# Reshaping a minibinder against a reductase dimerisation domain

Our starting design is an 89-residue helical minibinder that lies against a mostly helical target, the pyrroline-5-carboxylate reductase dimerisation domain-containing protein of a Verrucomicrobiota bacterium.

Starting design: DDDDDDDDDDDLLLLLFAQILKAFTLLIRILRNDPTNEDAIERETRDFVEQDGAGDIVINIITTHLDRVDDPLRKIVEIVIRILRRMAS

Target: MIEALAEGGKKMGLAPDTALTLATQTVLGAAQLASESKLSTQELRKMVVTPGGTTAAGLAALEKLKTAEGLIAAVQAATKRGQEMAKENL

This is the structural model for those sequences.
Amino acid sequence: MIEALAEGGKKMGLAPDTALTLATQTVLGAAQLASESKLSTQELRKMVVTPGGTTAAGLAALEKLKTAEGLIAAVQAATKRGQEMAKENL
Amino acid sequence: DDDDDDDDDDDLLLLLFAQILKAFTLLIRILRNDPTNEDAIERETRDFVEQDGAGDIVINIITTHLDRVDDPLRKIVEIVIRILRRMAS
Repeated sequence: MIEALAEGGKKMGLAPDTALTLATQTVLGAAQLASESKLSTQELRKMVVTPGGTTAAGLAALEKLKTAEGLIAAVQAATKRGQEMAKENL
Repeated sequence: DDDDDDDDDDDLLLLLFAQILKAFTLLIRILRNDPTNEDAIERETRDFVEQDGAGDIVINIITTHLDRVDDPLRKIVEIVIRILRRMAS
């Protein structure tokens, strides 16, 4: 995730080390805000996403590429594989 | 009004990315311009917030553990935070 965001920043003109540092810092800060916030998903979206804005464009790209479905599938696949390996440790 | 299959609507898995993208795109904009010129940083930050909003959320995101970021990048981000706080009053 962080490396993919950093690559996006590099493609938009950031130096490689700067892109990685800022991608890391923004993921860290966003995760901390999510952990501490009492805001609903809907309230947070309204505060962050301006119609026709930068975030709306970024989210549309993620939705078109089914990013959420990929994350869900990754958790399921890794979990199921772990369960299989536990049965194989005889 | 009864569009019942908007599955991408309000899905919590992508909202973290919305926060990340808002903060990251502002910082990209700042660093692609004249990041050693504080007046340029102020102009770009004000323009971004007036056009794209969410200054308070961005403050929270970019302030987190900023003491671990090395100069000169840290000083640039500190200037952005100062401007955002002034606008959020």

The binder's first helix sets F17, I20 and F24 against largely nonpolar target surface, and its third helix lays I57, I61 and T64 alongside. From the second helix, D52 hydrogen bonds to target T50 and T54. Every structure and binding effect here is predicted by computation, and none is measured in a laboratory.

Each step mutates the parent sequence, meaning the best design so far, and only an improvement is carried forward.

## L15Y+N60Q

Binder L15 rests against target T41 and R45, while N60 only grazes target L33. What does L15Y+N60Q do to binding?

Nothing notable: predicted binding holds steady, and the parent sequence stays. Tyrosine keeps leucine's partners, and glutamine still just brushes target L33. The larger side chains apparently find little new to hold.

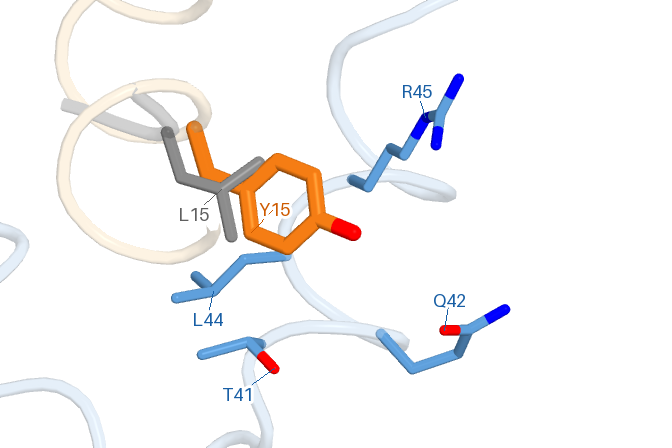
L15Y beside target T41 and R45, with the old side chain gray, the new one orange and target residues blue. Each close-up shows one of several predicted models, with close polar atoms joined by dashes; a bond that most other predictions lack is treated as absent in the text.

## Q19K+I20A

Binder Q19 lightly brushes target A30, L33, A34, L44 and V48, and I20 nestles among target L5, T26, V27 and A30. Would you expect Q19K+I20A to loosen the binder's hold?

Yes, the predicted hold loosens greatly, and no reliable bound arrangement emerges. Alanine may leave a cavity, and lysine may bring charge into greasy surroundings, but we cannot separate the two.

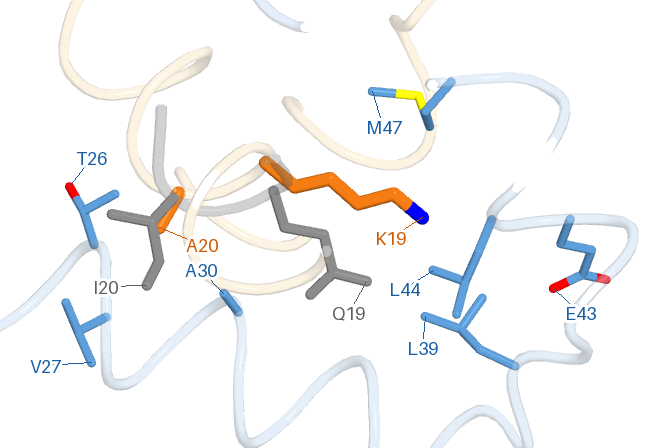
Q19K+I20A with target T26, V27, A30 and L44.

## L13F+F24Y+D56E

Binder L13 touches target A68 and I72, F24 sits among target L5, G9, L14, L22, A23 and T26, and D56 has no lasting partner. How would you characterise the outcome of L13F+F24Y+D56E?

Predicted binding improves, and this becomes the parent sequence. Y24 keeps the ring's contacts and adds a hydrogen bond to the backbone of target A19. F13 shifts to target R45 and L59, while E56 stays unengaged. Gaining a polar anchor without losing packing is a plausible reason, though no mutation is tested alone.

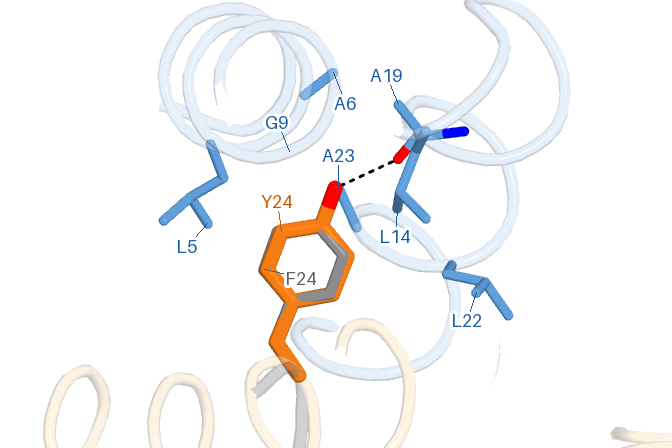
F24Y among target L5, G9, L14, A19, L22 and A23.

## L31I+R32S+I57Y+T64R

Binder L31 touches target L14 and L22, and R32 bonds to the backbone of target M12. I57 meets target M47 and V48, while T64 lies against target L28, G29 and Q32, its backbone bonded to target Q25. Can you tell me whether L31I+R32S+I57Y+T64R improves affinity?

No, predicted affinity drops. R64 gains a salt bridge to target E36, Y57 reaches more surface, and S32 keeps its bond. But I31 loses target L22, and R64 loses target Q25 and L28. Perhaps the new contacts cannot repay those losses.

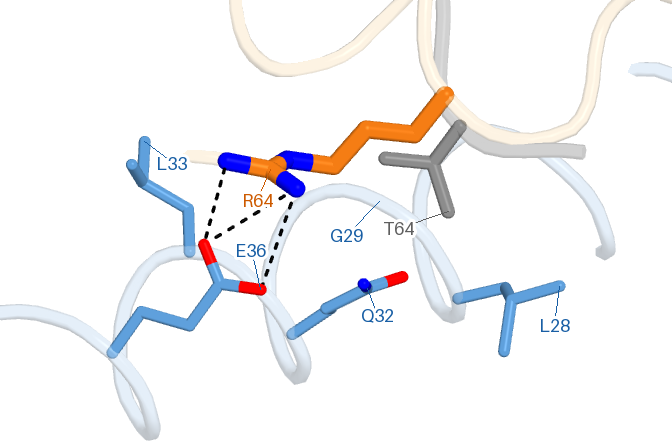
T64R near target G29, Q32 and E36.

## A23M+Y24G+I28R+L31E

Binder A23 touches target T26, Y24 fills its pocket beside target L5 and G9, and I28 and L31 cover target L14. Does A23M+Y24G+I28R+L31E improve binding, or is it a liability?

It is a severe predicted liability, and the binder can no longer be placed with confidence. Removing the ring, putting flexible glycine in a helix and facing leucines with charges could each contribute.

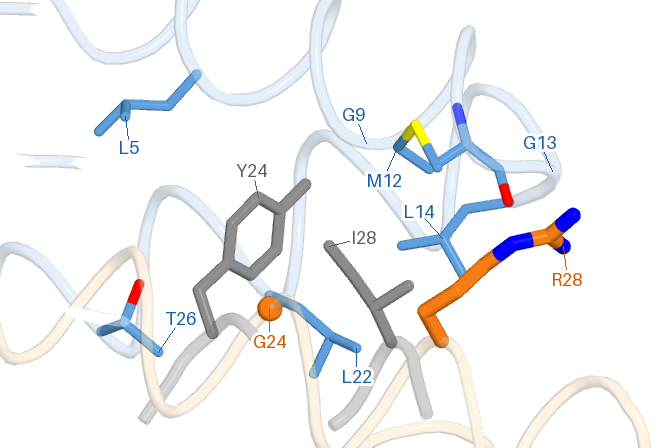
Y24G+I28R laid onto the earlier design's pose, near target L5, G9, L14 and L22.

## L15F+L16N+F17Q+I57T

Binder L15 now touches target T41 and L44, L16 target A30 and A31, F17 target M1 and L62, and I57 target M47 and V48. What happens to binding with L15F+L16N+F17Q+I57T?

It is predicted to weaken. N16 has no stable contact, Q17 loses target M1, F15 shifts to target L44 and M47, and T57 moves to target L33. The polar replacements probably cover this greasy surface poorly.

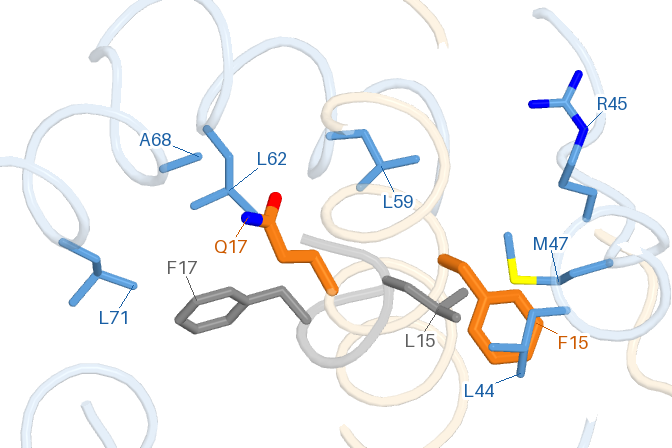
L15F+F17Q with target L44, M47 and L62.

## D10H+I28V+I61M+T64L

Binder D10 has no regular partner, and I28 touches target L14. I61 lies over target T26, G29, A30 and L33, with T64 against target L28, G29 and Q32. Should D10H+I28V+I61M+T64L loosen the hold?

Yes, the modelled hold loosens. H10 only skims the target and V28 keeps its partner, but M61 loses target T26 and L33, and L64 loses target L28. The third helix seems to fit less snugly, so hydrophobicity alone may not suffice.

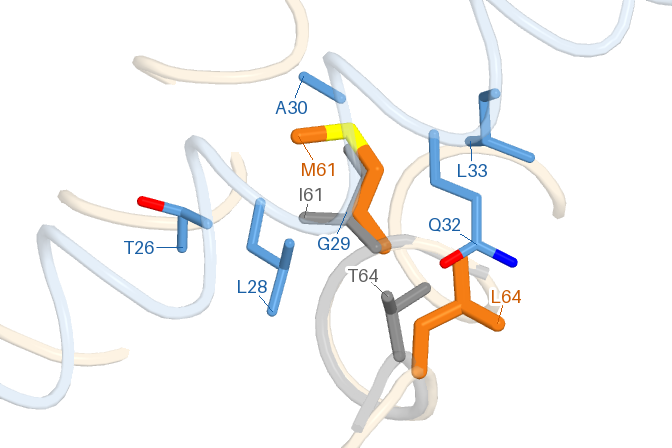
I61M+T64L against target T26, G29, A30 and Q32.

## L27T+V69Y

Binder L27 leans on target L22, and loop residue V69 on target T21 and Q25. How would you describe binding after L27T+V69Y?

It is impaired in the prediction. T27 still reaches target L22, but Y69 keeps only target Q25, and binder A23 and Y24 both lose target T26. Threonine offers less nonpolar surface, and the bulky tyrosine may shift the binder's seating.

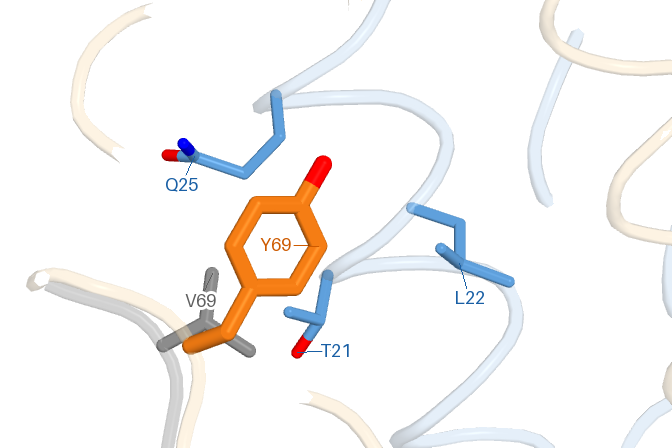
V69Y beside target T21, L22 and Q25.

## L15D+Q19L+I57V+H65M

Binder L15 contacts target T41 and L44, while Q19 hardly reaches the surface around target L33 and V48. I57 rests on target M47 and V48, and H65 on target L28. Would you say L15D+Q19L+I57V+H65M improves affinity?

Yes, predicted affinity improves, and all four mutations enter the parent sequence. D15 forms a salt bridge with target R45 and hydrogen bonds to target T41 and the Q42 backbone. L19 settles against target L44 and V48, V57 keeps its partners, and M65 moves to target Q25. Matching an acid to a polar edge and leucine to a greasy patch may explain the gain, though the credit belongs to the group.

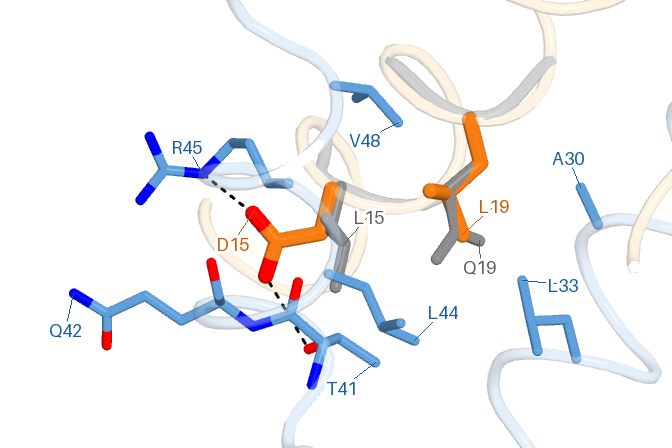
L15D+Q19L with target T41, Q42, L44, R45 and V48.

## L16M+F17L+L19M+L21M

In the binder's first helix, L16 meets target A30 and A31, F17 target M1 and L62, L19 target L44 and V48, and L21 target G58. Is L16M+F17L+L19M+L21M a help or a liability?

It is a predicted liability. M16 and M19 retain their partners, but L17 loses target M1, and M21 leaves target G58. The missing ring and the cost of ordering flexible methionines are both possible causes.

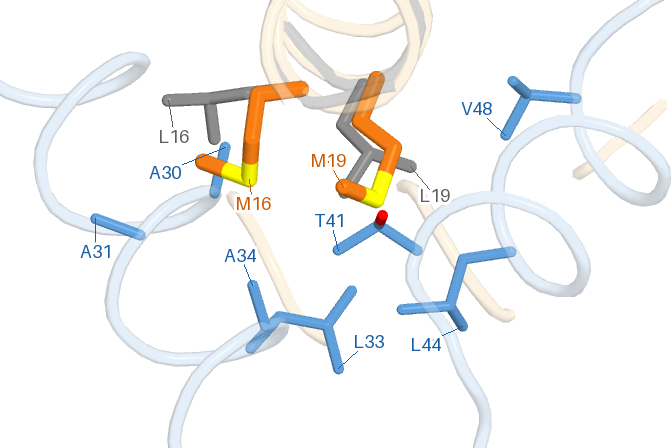
L16M+L19M near target A30, A31, A34, L44 and V48.

## A18N+D52T

Binder A18 tucks against target R45 and L59. D52 bonds to the side chain and backbone of target T54, and through its own backbone to target T50. What does A18N+D52T do to binding?

It weakens predicted binding sharply. N18 bonds to target T55 and the V48 backbone, but T52 loses target T54, and binder D15 loses its bonds to target T41 and Q42. The new hydrogen bonds seem a poor trade for the established ones.

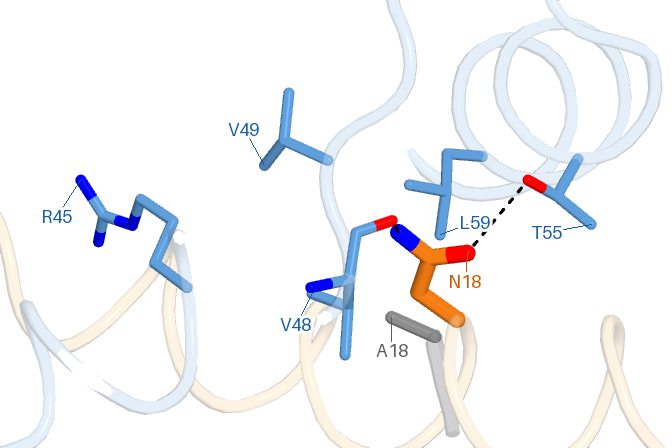
A18N among target R45, V48, T55 and L59.

## F13W+F17R+L27M+I28Y

Binder F13 now lies on target A68 and L71, F17 on target M1 and L62, L27 on target L22, and I28 on target L14. Do you expect F13W+F17R+L27M+I28Y to loosen the grip?

Yes, the computed grip is far looser. R17 loses target M1 and approaches the likewise positive target R45. Y28 gains a bond to the backbone of target M12, yet binder Y24 loses target L5 and G9. Charge repulsion and a disturbed pocket probably contribute.

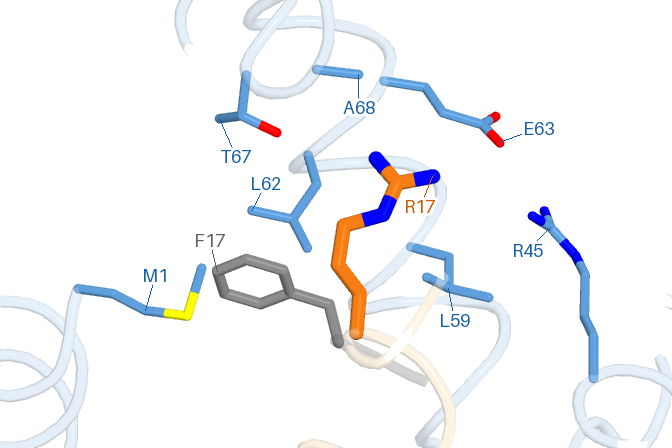
F17R near target M1, R45 and L62.

## E44V+D52N

In the binder's second helix, E44 makes no lasting contact, while D52 bonds to target T50 and T54. How would you characterise E44V+D52N?

Predicted binding is impaired. N52 exchanges those partners for a bond to the backbone of target V48, and V44 stays clear of the target. Asparagine nearly matches aspartate in size, which suggests the carboxylate matters, although V44 could affect the binder's own fold.

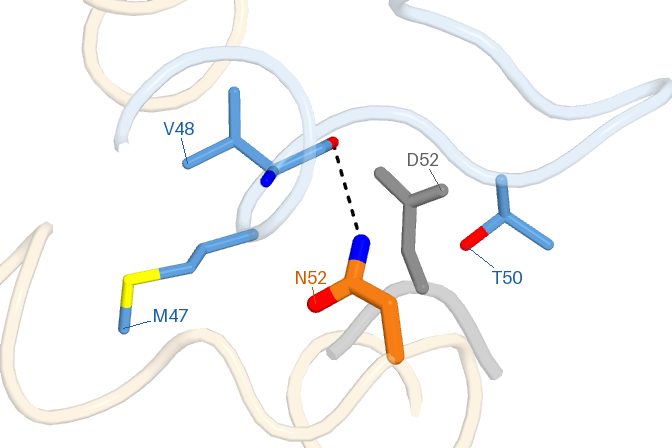
D52N near target M47, V48 and T50, with the old binder laid onto the new pose.

## D10S+L19Q+D52Y+T64V

Binder D10 now touches target A68, L19 target L44 and V48, and T64 target G29, while D52 holds target T50 and T54. Can anyone say whether D10S+L19Q+D52Y+T64V raises affinity?

It does not; computed affinity falls. S10 disengages, Q19 loses target V48, and Y52 merely grazes target M47, while V64 keeps its partner. Losing both the polar anchor and some packing is the likely cost.

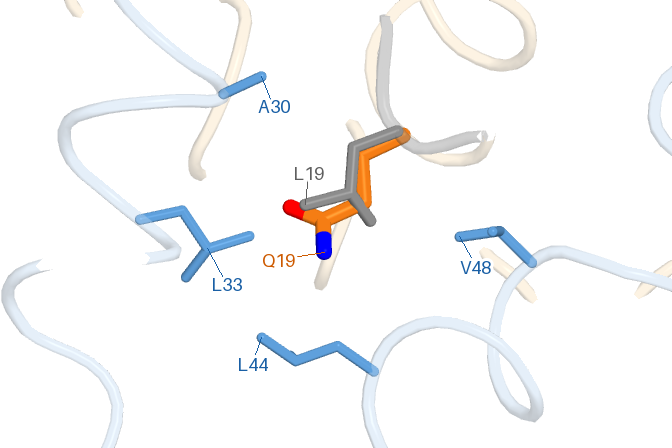
L19Q beside target A30, L33, L44 and V48.

## D10F+F13M+L19Y+R32L

Binder D10 and F13 share target A68, and F13 also reaches target L71. L19 covers target L44 and V48, and R32 bonds to the backbone of target M12. Does D10F+F13M+L19Y+R32L help binding or hurt it?

It hurts predicted binding. F10 finds target I72, but M13 makes only faint contact. Y19 bonds to the backbone of target T41 while leaving target V48, and L32 trades its hydrogen bond for packing. These mixed changes offer no clear explanation.

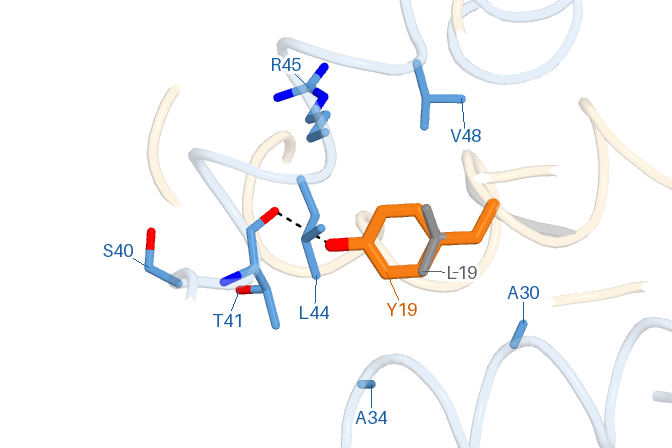
L19Y with target T41, L44, R45 and V48.

## L21I+Y24S

Binder L21 sits on target G58. Y24 lies among target L5, G9, L14, L22 and A23, bonded to the backbone of target A19. What becomes of binding with L21I+Y24S?

Modelled binding weakens. I21 keeps its contact, whereas S24 bonds to target T26 and gives up the ring's partners. A hydroxyl without the ring apparently cannot fill this pocket.

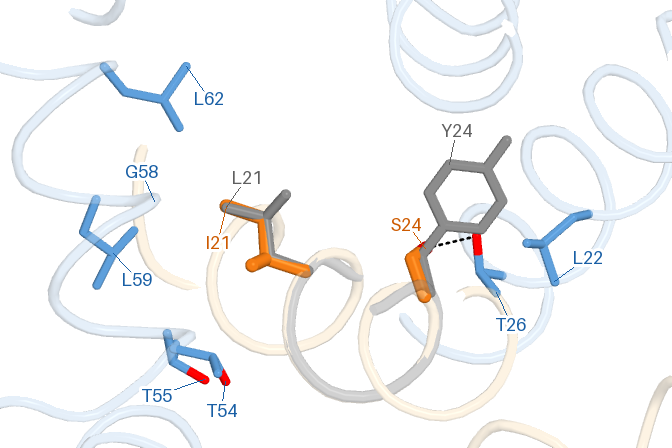
L21I+Y24S near target L22, T26 and G58.

## L14F+F17Y+A18V

Binder L14 touches target L59 and L62, F17 target M1 and L62, and A18 target R45 and L59. Would L14F+F17Y+A18V loosen the hold?

Yes, it is predicted to loosen. F14 trades target L62 for E63, Y17 trades target M1 for L5, and V18 adds target V48, V49 and T55. The contacts do not readily explain the decline, though three larger neighbours may crowd the interface.

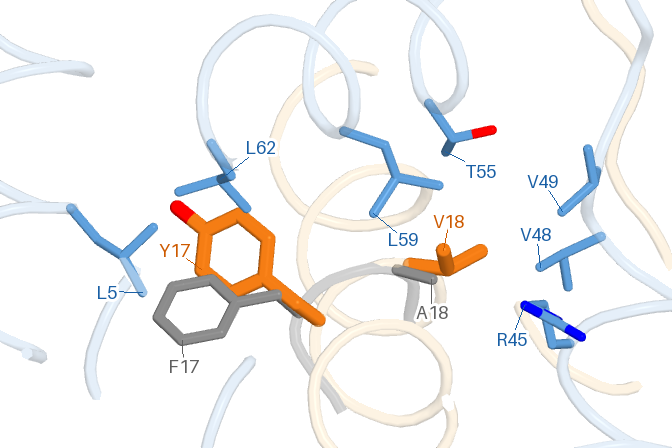
F17Y+A18V among target L5, V48, T55, L59 and L62.

## L14Y+T64S

Binder L14 reaches from its loop to target L59 and L62, and T64 rests on target G29. How would you judge the outcome of L14Y+T64S?

Predicted binding improves, and both mutations are kept. Y14 lies along target L62, E63, T67 and A68, hydrogen bonding to the backbones of the last two. S64 only skims target G29 and Q32. Tyrosine's combination of packing and bonding is the likelier cause, although the pair is never separated.

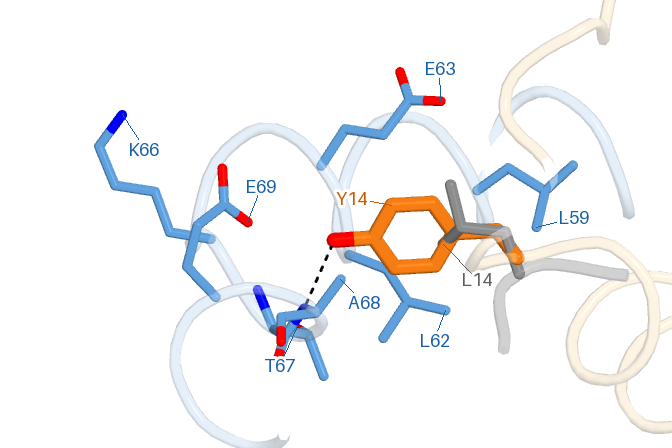
L14Y beside target L62, E63, T67 and A68.

## The resulting design

The best design carries L13F+L14Y+L15D+Q19L+F24Y+D56E+I57V+T64S+H65M. It is predicted to bind far better than the start, with a confidently modelled interface.

Final sequence: DDDDDDDDDDDLFYDLFALILKAYTLLIRILRNDPTNEDAIERETRDFVEQDGAGEVVINIITSMLDRVDDPLRKIVEIVIRILRRMAS

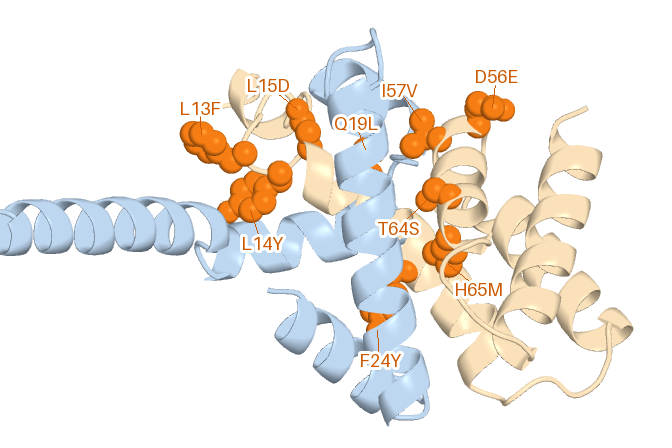
The whole final complex, with the target pale blue, the binder pale orange and side chains that differ from the start as orange spheres.

## What this target wants

The predictions favor a closely fitted nonpolar face with well-placed polar anchors. Because mutations arrive in groups, each preference is an inference. On the binder, F17, L19, I20 and L21 supply central packing, L27, I28 and L31 cover target L14 and L22, and branched aliphatic residues at 57 and 61 seat the third helix. Tyrosines at binder positions 14 and 24 pack while bonding to target backbone. Aspartate is favored at 15, facing target T41 and R45, and at 52, facing target T54.

The predictions disfavor designs that shrink binder residues 20 or 24, replace D52, enlarge A18, or put polar or charged side chains at 17 or on the nonpolar face around 28 and 31. Extra bulk or a new hydrogen bond seems to offer little when it unseats the anchors already in place.